# Refining a minibinder against an antibiotic biosynthesis monooxygenase

The target is an antibiotic biosynthesis monooxygenase from Streptomycetaceae, or possibly one domain of it. Its binding site combines a helical stretch, from Lys62 to Pro83, with a loop bearing Arg85 and strands bearing Tyr6, Leu10 and Gly88 through Thr92.

Target sequence: MAEPLYRVTLRMAIQPGMEKEFEEAWLAGAARIADNPGNTGQELSRGEGDGAYHIVSDWVSKEAFLAYERSTGHQEHRRSLAPYRSAGEMTTMRMLYRLAGKGGAE

Starting binder: MLTKKEKKKKNKKIAKKLLKLLEKYEDKFPENIELWYKIYFAAESIVKNGNLKKKTKKKLRKALEELPKTGDVEELKEVLEEILKEN

Predicted structure:
Amino acid sequence: MAEPLYRVTLRMAIQPGMEKEFEEAWLAGAARIADNPGNTGQELSRGEGDGAYHIVSDWVSKEAFLAYERSTGHQEHRRSLAPYRSAGEMTTMRMLYRLAGKGGAE
Amino acid sequence: MLTKKEKKKKNKKIAKKLLKLLEKYEDKFPENIELWYKIYFAAESIVKNGNLKKKTKKKLRKALEELPKTGDVEELKEVLEEILKEN
């Protein structure tokens, strides 16, 4: 039986006026994450109601995520984002189901 | 002036809360990454709030980054206790 995919979400409040800088900083680090063979996807989204940012990253396992999390490159990336955020909260999940929809078939 | 005094009081409140969390959940490290991030963001607010000595700030960052690697909460506890004792 295959191990469940592991999802990490990070909800962040960004300092007013620093949104563009934050988005650019996040994107600059995303390529390294994408090159990690344990990563299966990443998303950055902004809430329509409260303007909070949400990072979602998906991993083949918890262990793959933890290995990346402890890396020097990740620690540096996390520090580089600190000037832009005023608050944050992480949630981790085991992904039970992922179902394709028809909306992306064109 | 009042902002400086209020910042120190706020930092001490956060440090007390973090010490309680570390004491209650110390057996959950290093695998409980959600808890580590909760502690990390609270500690980040202490750093950003200001009025922390440069050496203390450096010690706090080091202790936070080592905790998920070692699982040993003692270095972080020591720094938080330093913050509580600061005048």

The 87-residue binder meets this site mainly through its second helix, with some help from its third. All structures and effects on binding described here come from computation, not experiment.

## 1. R61E/V73T

Binder Arg61, in helix 3, and Val73, in helix 4, have no lasting contact with the target. The pair of changes is predicted to be harmless but no help, so the starting design remains the running best. Neither new residue engages the target, which probably explains why even a charge reversal matters little.

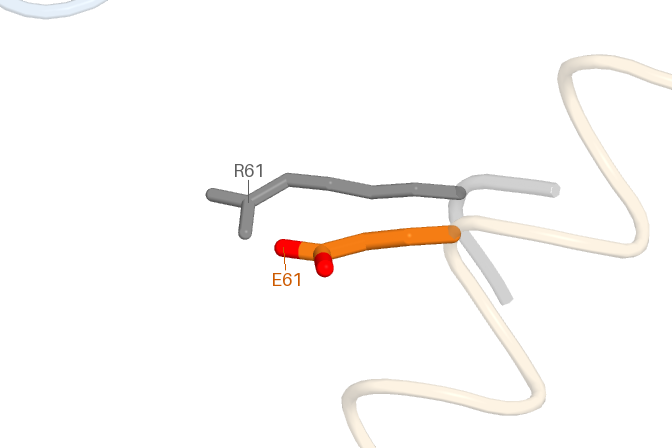
R61E is shown with no target residue near enough to draw; close-ups color the old side chain gray, the new one orange and target residues blue. Dashes in these pictures mark polar contacts in a single prediction; a bond that most other predictions lack is treated as absent in the text.

## 2. Y37L/E44Q

In helix 2, binder Tyr37 hydrogen-bonds to target Glu69, His74 and Arg78 and rests against Met90, while binder Glu44 forms a salt bridge with target Arg85. This candidate scores far below the running best and has no reliable modelled placement. Leucine lacks the ring and hydroxyl, and glutamine lacks the charge, so either loss could be responsible.

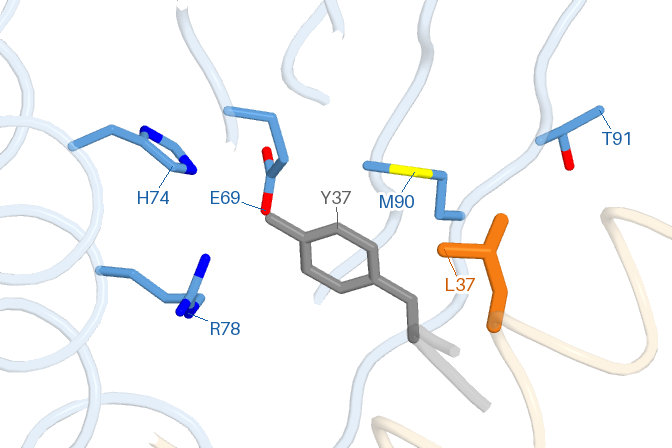
Y37L, overlaid on the earlier pose, is shown with target Glu69, His74, Arg78 and Met90.

## 3. P30E/P68A

Binder Pro30, in a loop, just grazes target Arg70, and the backbone of Pro68, in helix 3, hydrogen-bonds to the same arginine. Together the changes are predicted to boost binding, and the candidate becomes the running best.

Glu30 forms a salt bridge with target Arg70, leans on Leu66 and bonds through its backbone to Lys62. Ala68 only brushes target Gln75 and Arg78, while binder Phe29 gains contact with target Leu66 and Glu69. The new charge pair is a plausible cause, though removing prolines may also let the backbone settle differently.

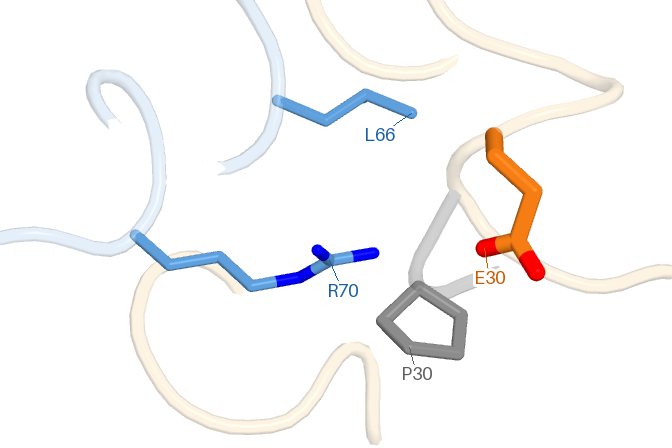
P30E is shown with target Leu66 and Arg70, with the old binder overlaid on the new pose.

## 4. E30G/F41L

Binder Glu30 holds the contacts just described, and Phe41, in helix 2, nestles against target Leu10, Arg85, Gly88 and Glu89. The candidate is expected to be a much weaker binder, and its position on the target is uncertain. Glycine removes the acidic side chain, and leucine may cover the Phe41 patch less well than a flat ring.

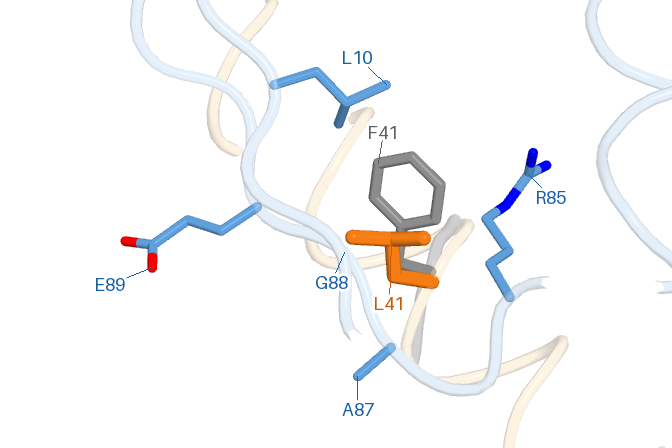
F41L, placed on the earlier pose, appears beside target Leu10, Arg85, Gly88 and Glu89.

## 5. L18A/K69E

Binder Leu18, in helix 1, makes no regular target contact, and Lys69, in helix 3, lightly touches target Gln75. These changes are predicted to be helpful and join the running best.

Ala18 stays out of the interface, but the binder's new Glu69 pairs with target Arg79. Binder Glu65 also gains a salt bridge to target Arg78, whose hydrogen bond passes from binder Tyr37 to Tyr40. Replacing a positive charge with a negative one near two arginines is the likeliest explanation, although L18A is not tested separately.

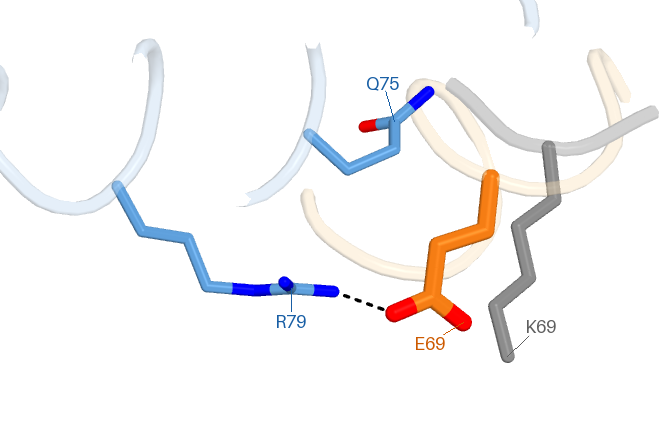
K69E is shown with target Gln75 and Arg79.

## 6. Y40V/K48R

Both positions lie in helix 2, where Tyr40 hydrogen-bonds to target Arg78 and Lys48 to the backbone of target Ala82 and Arg85. The changes are expected to hurt considerably.

Val40 hardly reaches Arg78. Arg48 keeps the Arg85 bond and spreads onto target Gln15 and Ser86, but loses the bond to Ala82. Both salt bridges gained in candidate 5 also vanish, suggesting that a disturbance in helix 2 can loosen helix 3.

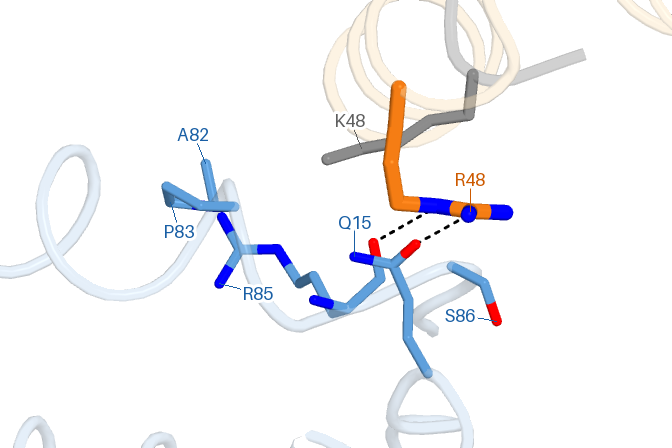
K48R is shown with target Gln15, Ala82, Arg85 and Ser86.

## 7. E30K/F41N

In the running best, binder Glu30 contacts target Lys62 and Leu66, and Phe41 covers the patch around target Leu10. The result scores far below that design, with no dependable bound arrangement. Lysine brings a positive charge near target Lys62 and Arg70, and asparagine puts a small polar group where a hydrophobic ring sat. Both could be costly.

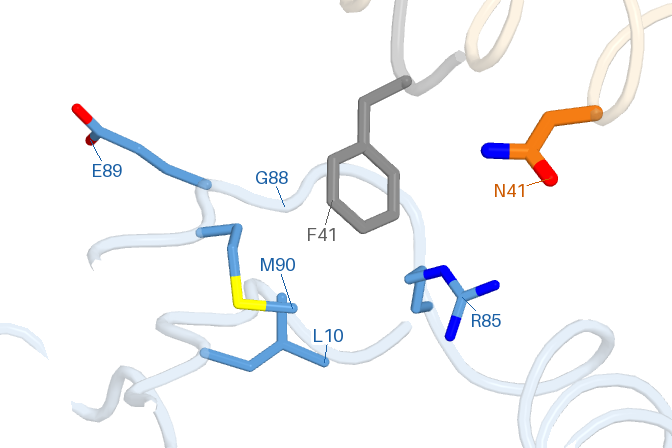
F41N is superimposed on the earlier pose near target Leu10, Arg85, Gly88 and Met90.

## 8. E34H/F41A

Binder Glu34, in helix 2, lies against target Thr91 and hydrogen-bonds to the backbone of Thr92, while Phe41 occupies its usual patch. This pair is predicted to diminish binding sharply, and the model cannot settle on a placement. Alanine would leave the ring's space mostly empty, and histidine may not reproduce the bond to the strand.

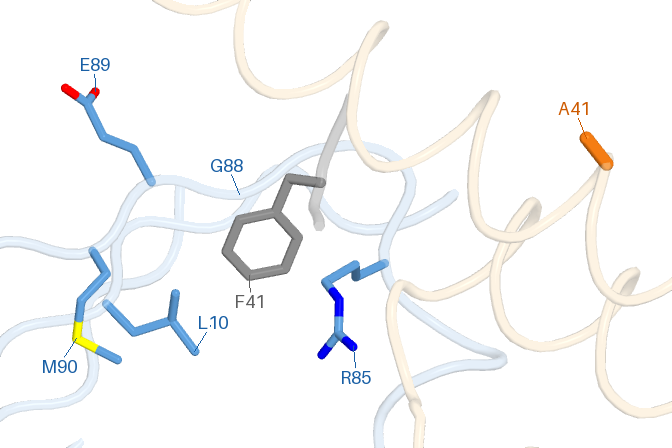
F41A, set on the earlier pose, is shown with target Leu10, Arg85, Gly88 and Glu89.

## 9. I33F/A68P

Binder Ile33, in helix 2, fits against target Phe65 and Thr92, and the backbone of Ala68 bonds to target Gln75. The changes are predicted to be very harmful, leaving no trustworthy pose. Phenylalanine may be too bulky for the isoleucine's space. Proline is tolerated at 68 in the starting design, but could strain the present arrangement.

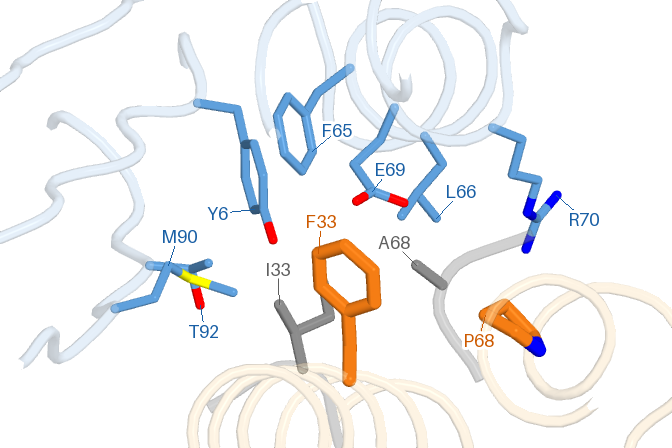
I33F/A68P is shown with target Tyr6, Phe65, Leu66, Arg70 and Thr92.

## 10. E30R/F41Y

The changes again replace binder Glu30, beside target Lys62 and Leu66, and Phe41, beside target Leu10. A much weaker binder is expected.

Tyr41 touches the same residues as phenylalanine did, whereas Arg30 loses the glutamate's contacts and only skims target Arg70. Binder Phe29 also leaves the target. This points toward charge repulsion at position 30, though a poorly accommodated tyrosine hydroxyl cannot be excluded.

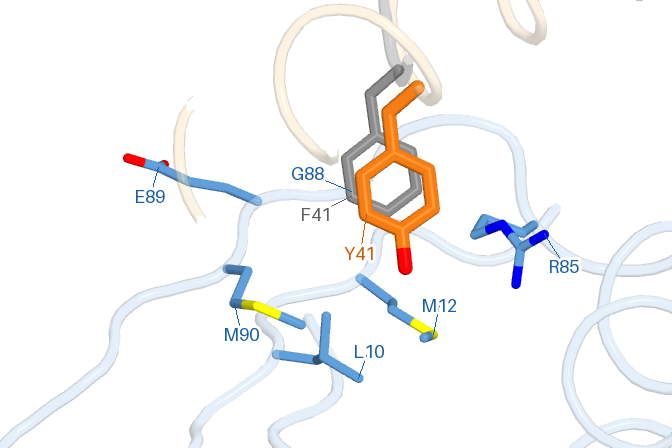
F41Y is shown with target Leu10, Met12, Arg85 and Met90.

## 11. M1H/F29L

Binder Met1 has no persistent target contact, while the loop residue Phe29 rests on target Leu66 and Glu69. The candidate scores below the running best.

Neither His1 nor Leu29 holds on to the target. Binder Glu30 loses its Leu66 contact, and its bond to target Lys62 passes to binder Glu31. Lost packing along this loop probably accounts for the decline.

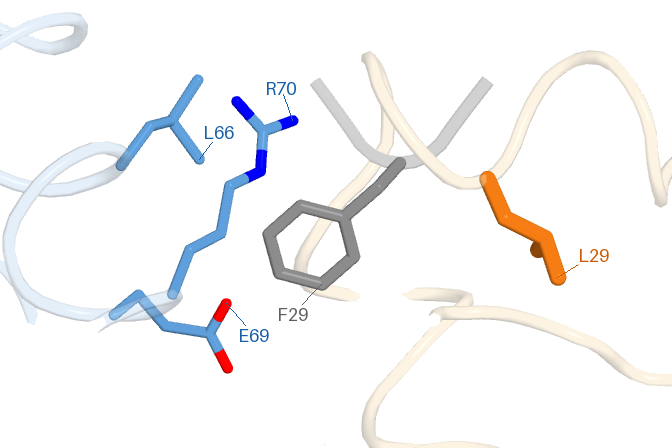
F29L is shown with target Leu66, Glu69 and Arg70.

## 12. Y37E/F41M

Binder Tyr37 now hydrogen-bonds to target Glu69 and touches Met90, one helical turn from Phe41 on the Leu10 patch. Replacing both is expected to hurt greatly, and no convincing complex emerges. Two central rings disappear at once, and the new glutamate would face the like charge of target Glu69.

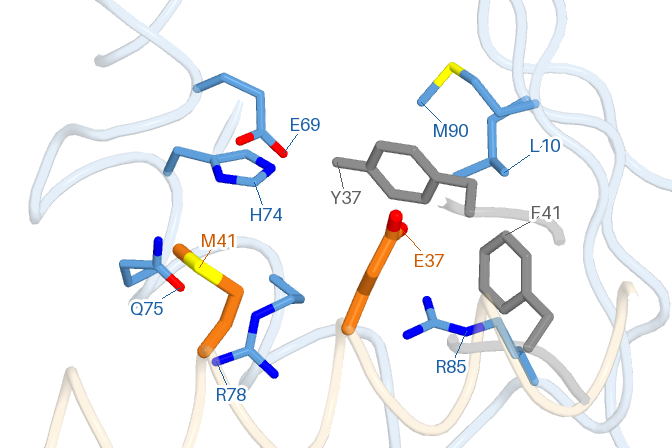
Y37E/F41M, overlaid on the earlier pose, appears with target Leu10, Glu69, Arg78, Arg85 and Met90.

## 13. E44M/K48V

Binder Glu44 pairs with target Arg85, and Lys48 bonds to the backbone of target Ala82 and Arg85. These changes are predicted to diminish binding substantially.

Met44 makes only glancing contact with Ala82, and Val48 sits against target Ser86. Neither replaces the polar bonds, which suggests that hydrophobic contact is a poor substitute at this end of the site.

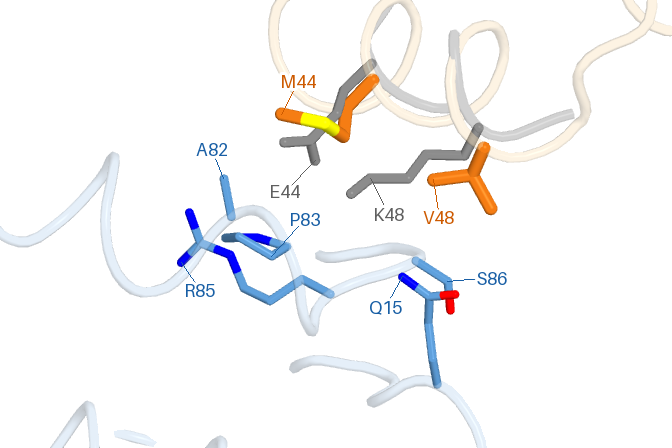
E44M/K48V is shown with target Ala82, Pro83, Arg85 and Ser86.

## 14. E30V/Y37E

Binder Glu30 adjoins target Lys62 and Leu66, and Tyr37 spans target Glu69 and Met90. The candidate scores far below the running best and cannot be placed with confidence. With Phe41 intact this time, suspicion of Y37E grows, but E30V also removes an acid from a positively charged neighborhood.

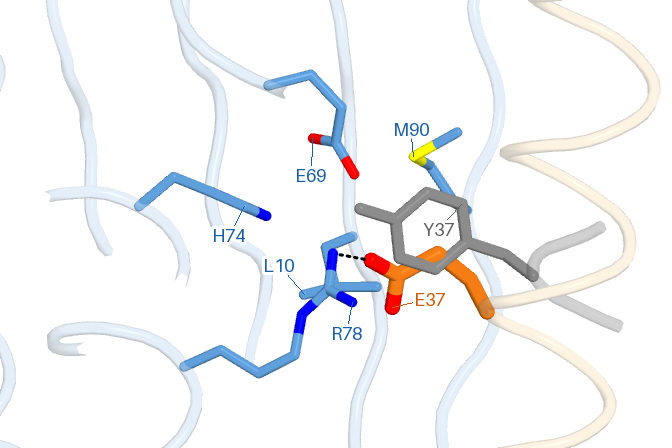
Y37E is shown with target Glu69, His74, Arg78 and Met90.

## 15. W36R/G71F

Binder Trp36, in helix 2, touches target Arg78 in the starting design but has no stable contact in the running best. Neither does Gly71, in the loop after helix 3. The candidate is expected to be a stronger binder and becomes the running best.

Arg36 forms a salt bridge with target Glu69, and Phe71 lies against target Glu69 and Arg70. Binder Ile33 gains target Tyr6 and Lys62, while Phe29 lets go. Two idle positions now supply a charge pair and a broad packing surface, and either or both may explain the gain.

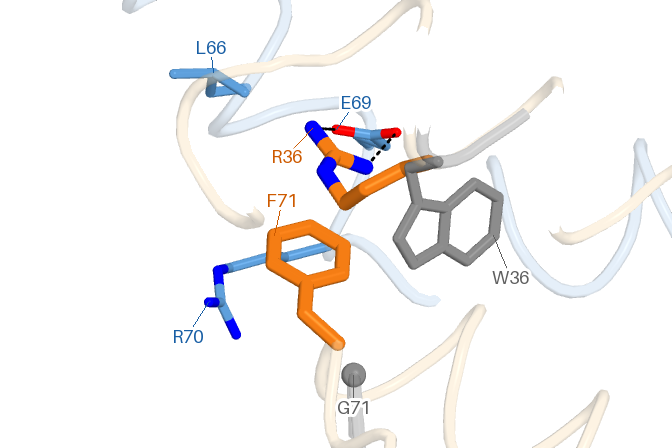
W36R/G71F is shown with target Leu66, Glu69 and Arg70.

## 16. R36Y/A68F

Binder Arg36 pairs with target Glu69, and Ala68 now sits against target Arg78. These changes are predicted to be harmful.

Tyr36 hydrogen-bonds to Arg78, and Phe68 extends across target Gln75, Arg78 and Arg79. However, the Arg36 salt bridge is gone, and binder Ile33 loses target Tyr6 and Lys62. The added contacts apparently fail to compensate.

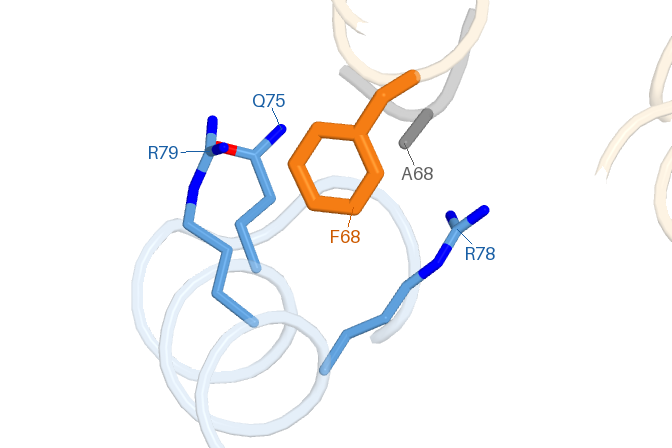
A68F is shown with target Gln75, Arg78 and Arg79.

## The resulting design

Candidate 15 is the overall best, carrying L18A/P30E/W36R/P68A/K69E/G71F. It scores far above the starting design, and its interface is predicted with confidence.

Final binder: MLTKKEKKKKNKKIAKKALKLLEKYEDKFEENIELRYKIYFAAESIVKNGNLKKKTKKKLRKALEELAETFDVEELKEVLEEILKEN

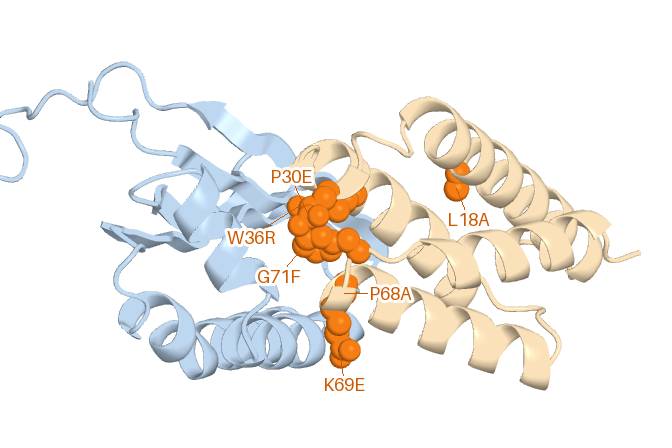
The final complex shows the target in pale blue, the binder in pale orange and side chains that differ from the start as orange spheres.

## What this target wants

The predictions favor keeping the core of binder helix 2: Ile33 against target Phe65 and Leu66, Glu34 bonded to Thr92, Tyr37 spanning Glu69 and Met90, and Phe41 over Leu10. At the far end, they favor binder Glu44 and Lys48 for polar bonds to the target's Arg85 region.

Around this core, they favor complementary charges. Binder Glu30 and Glu31 meet target Arg70 and Lys62, binder Glu65 and Glu69 meet target Arg78 and Arg79, and binder Arg36 meets target Glu69. The preferred design also has a small side chain at binder position 68 and an aromatic one at 71.

The predictions argue against positive charge at binder position 30, loss of the rings at 37 and 41, extra bulk at 33, and hydrophobic replacements at 44 and 48. Because every candidate combines two changes, these preferences for individual positions remain inferences.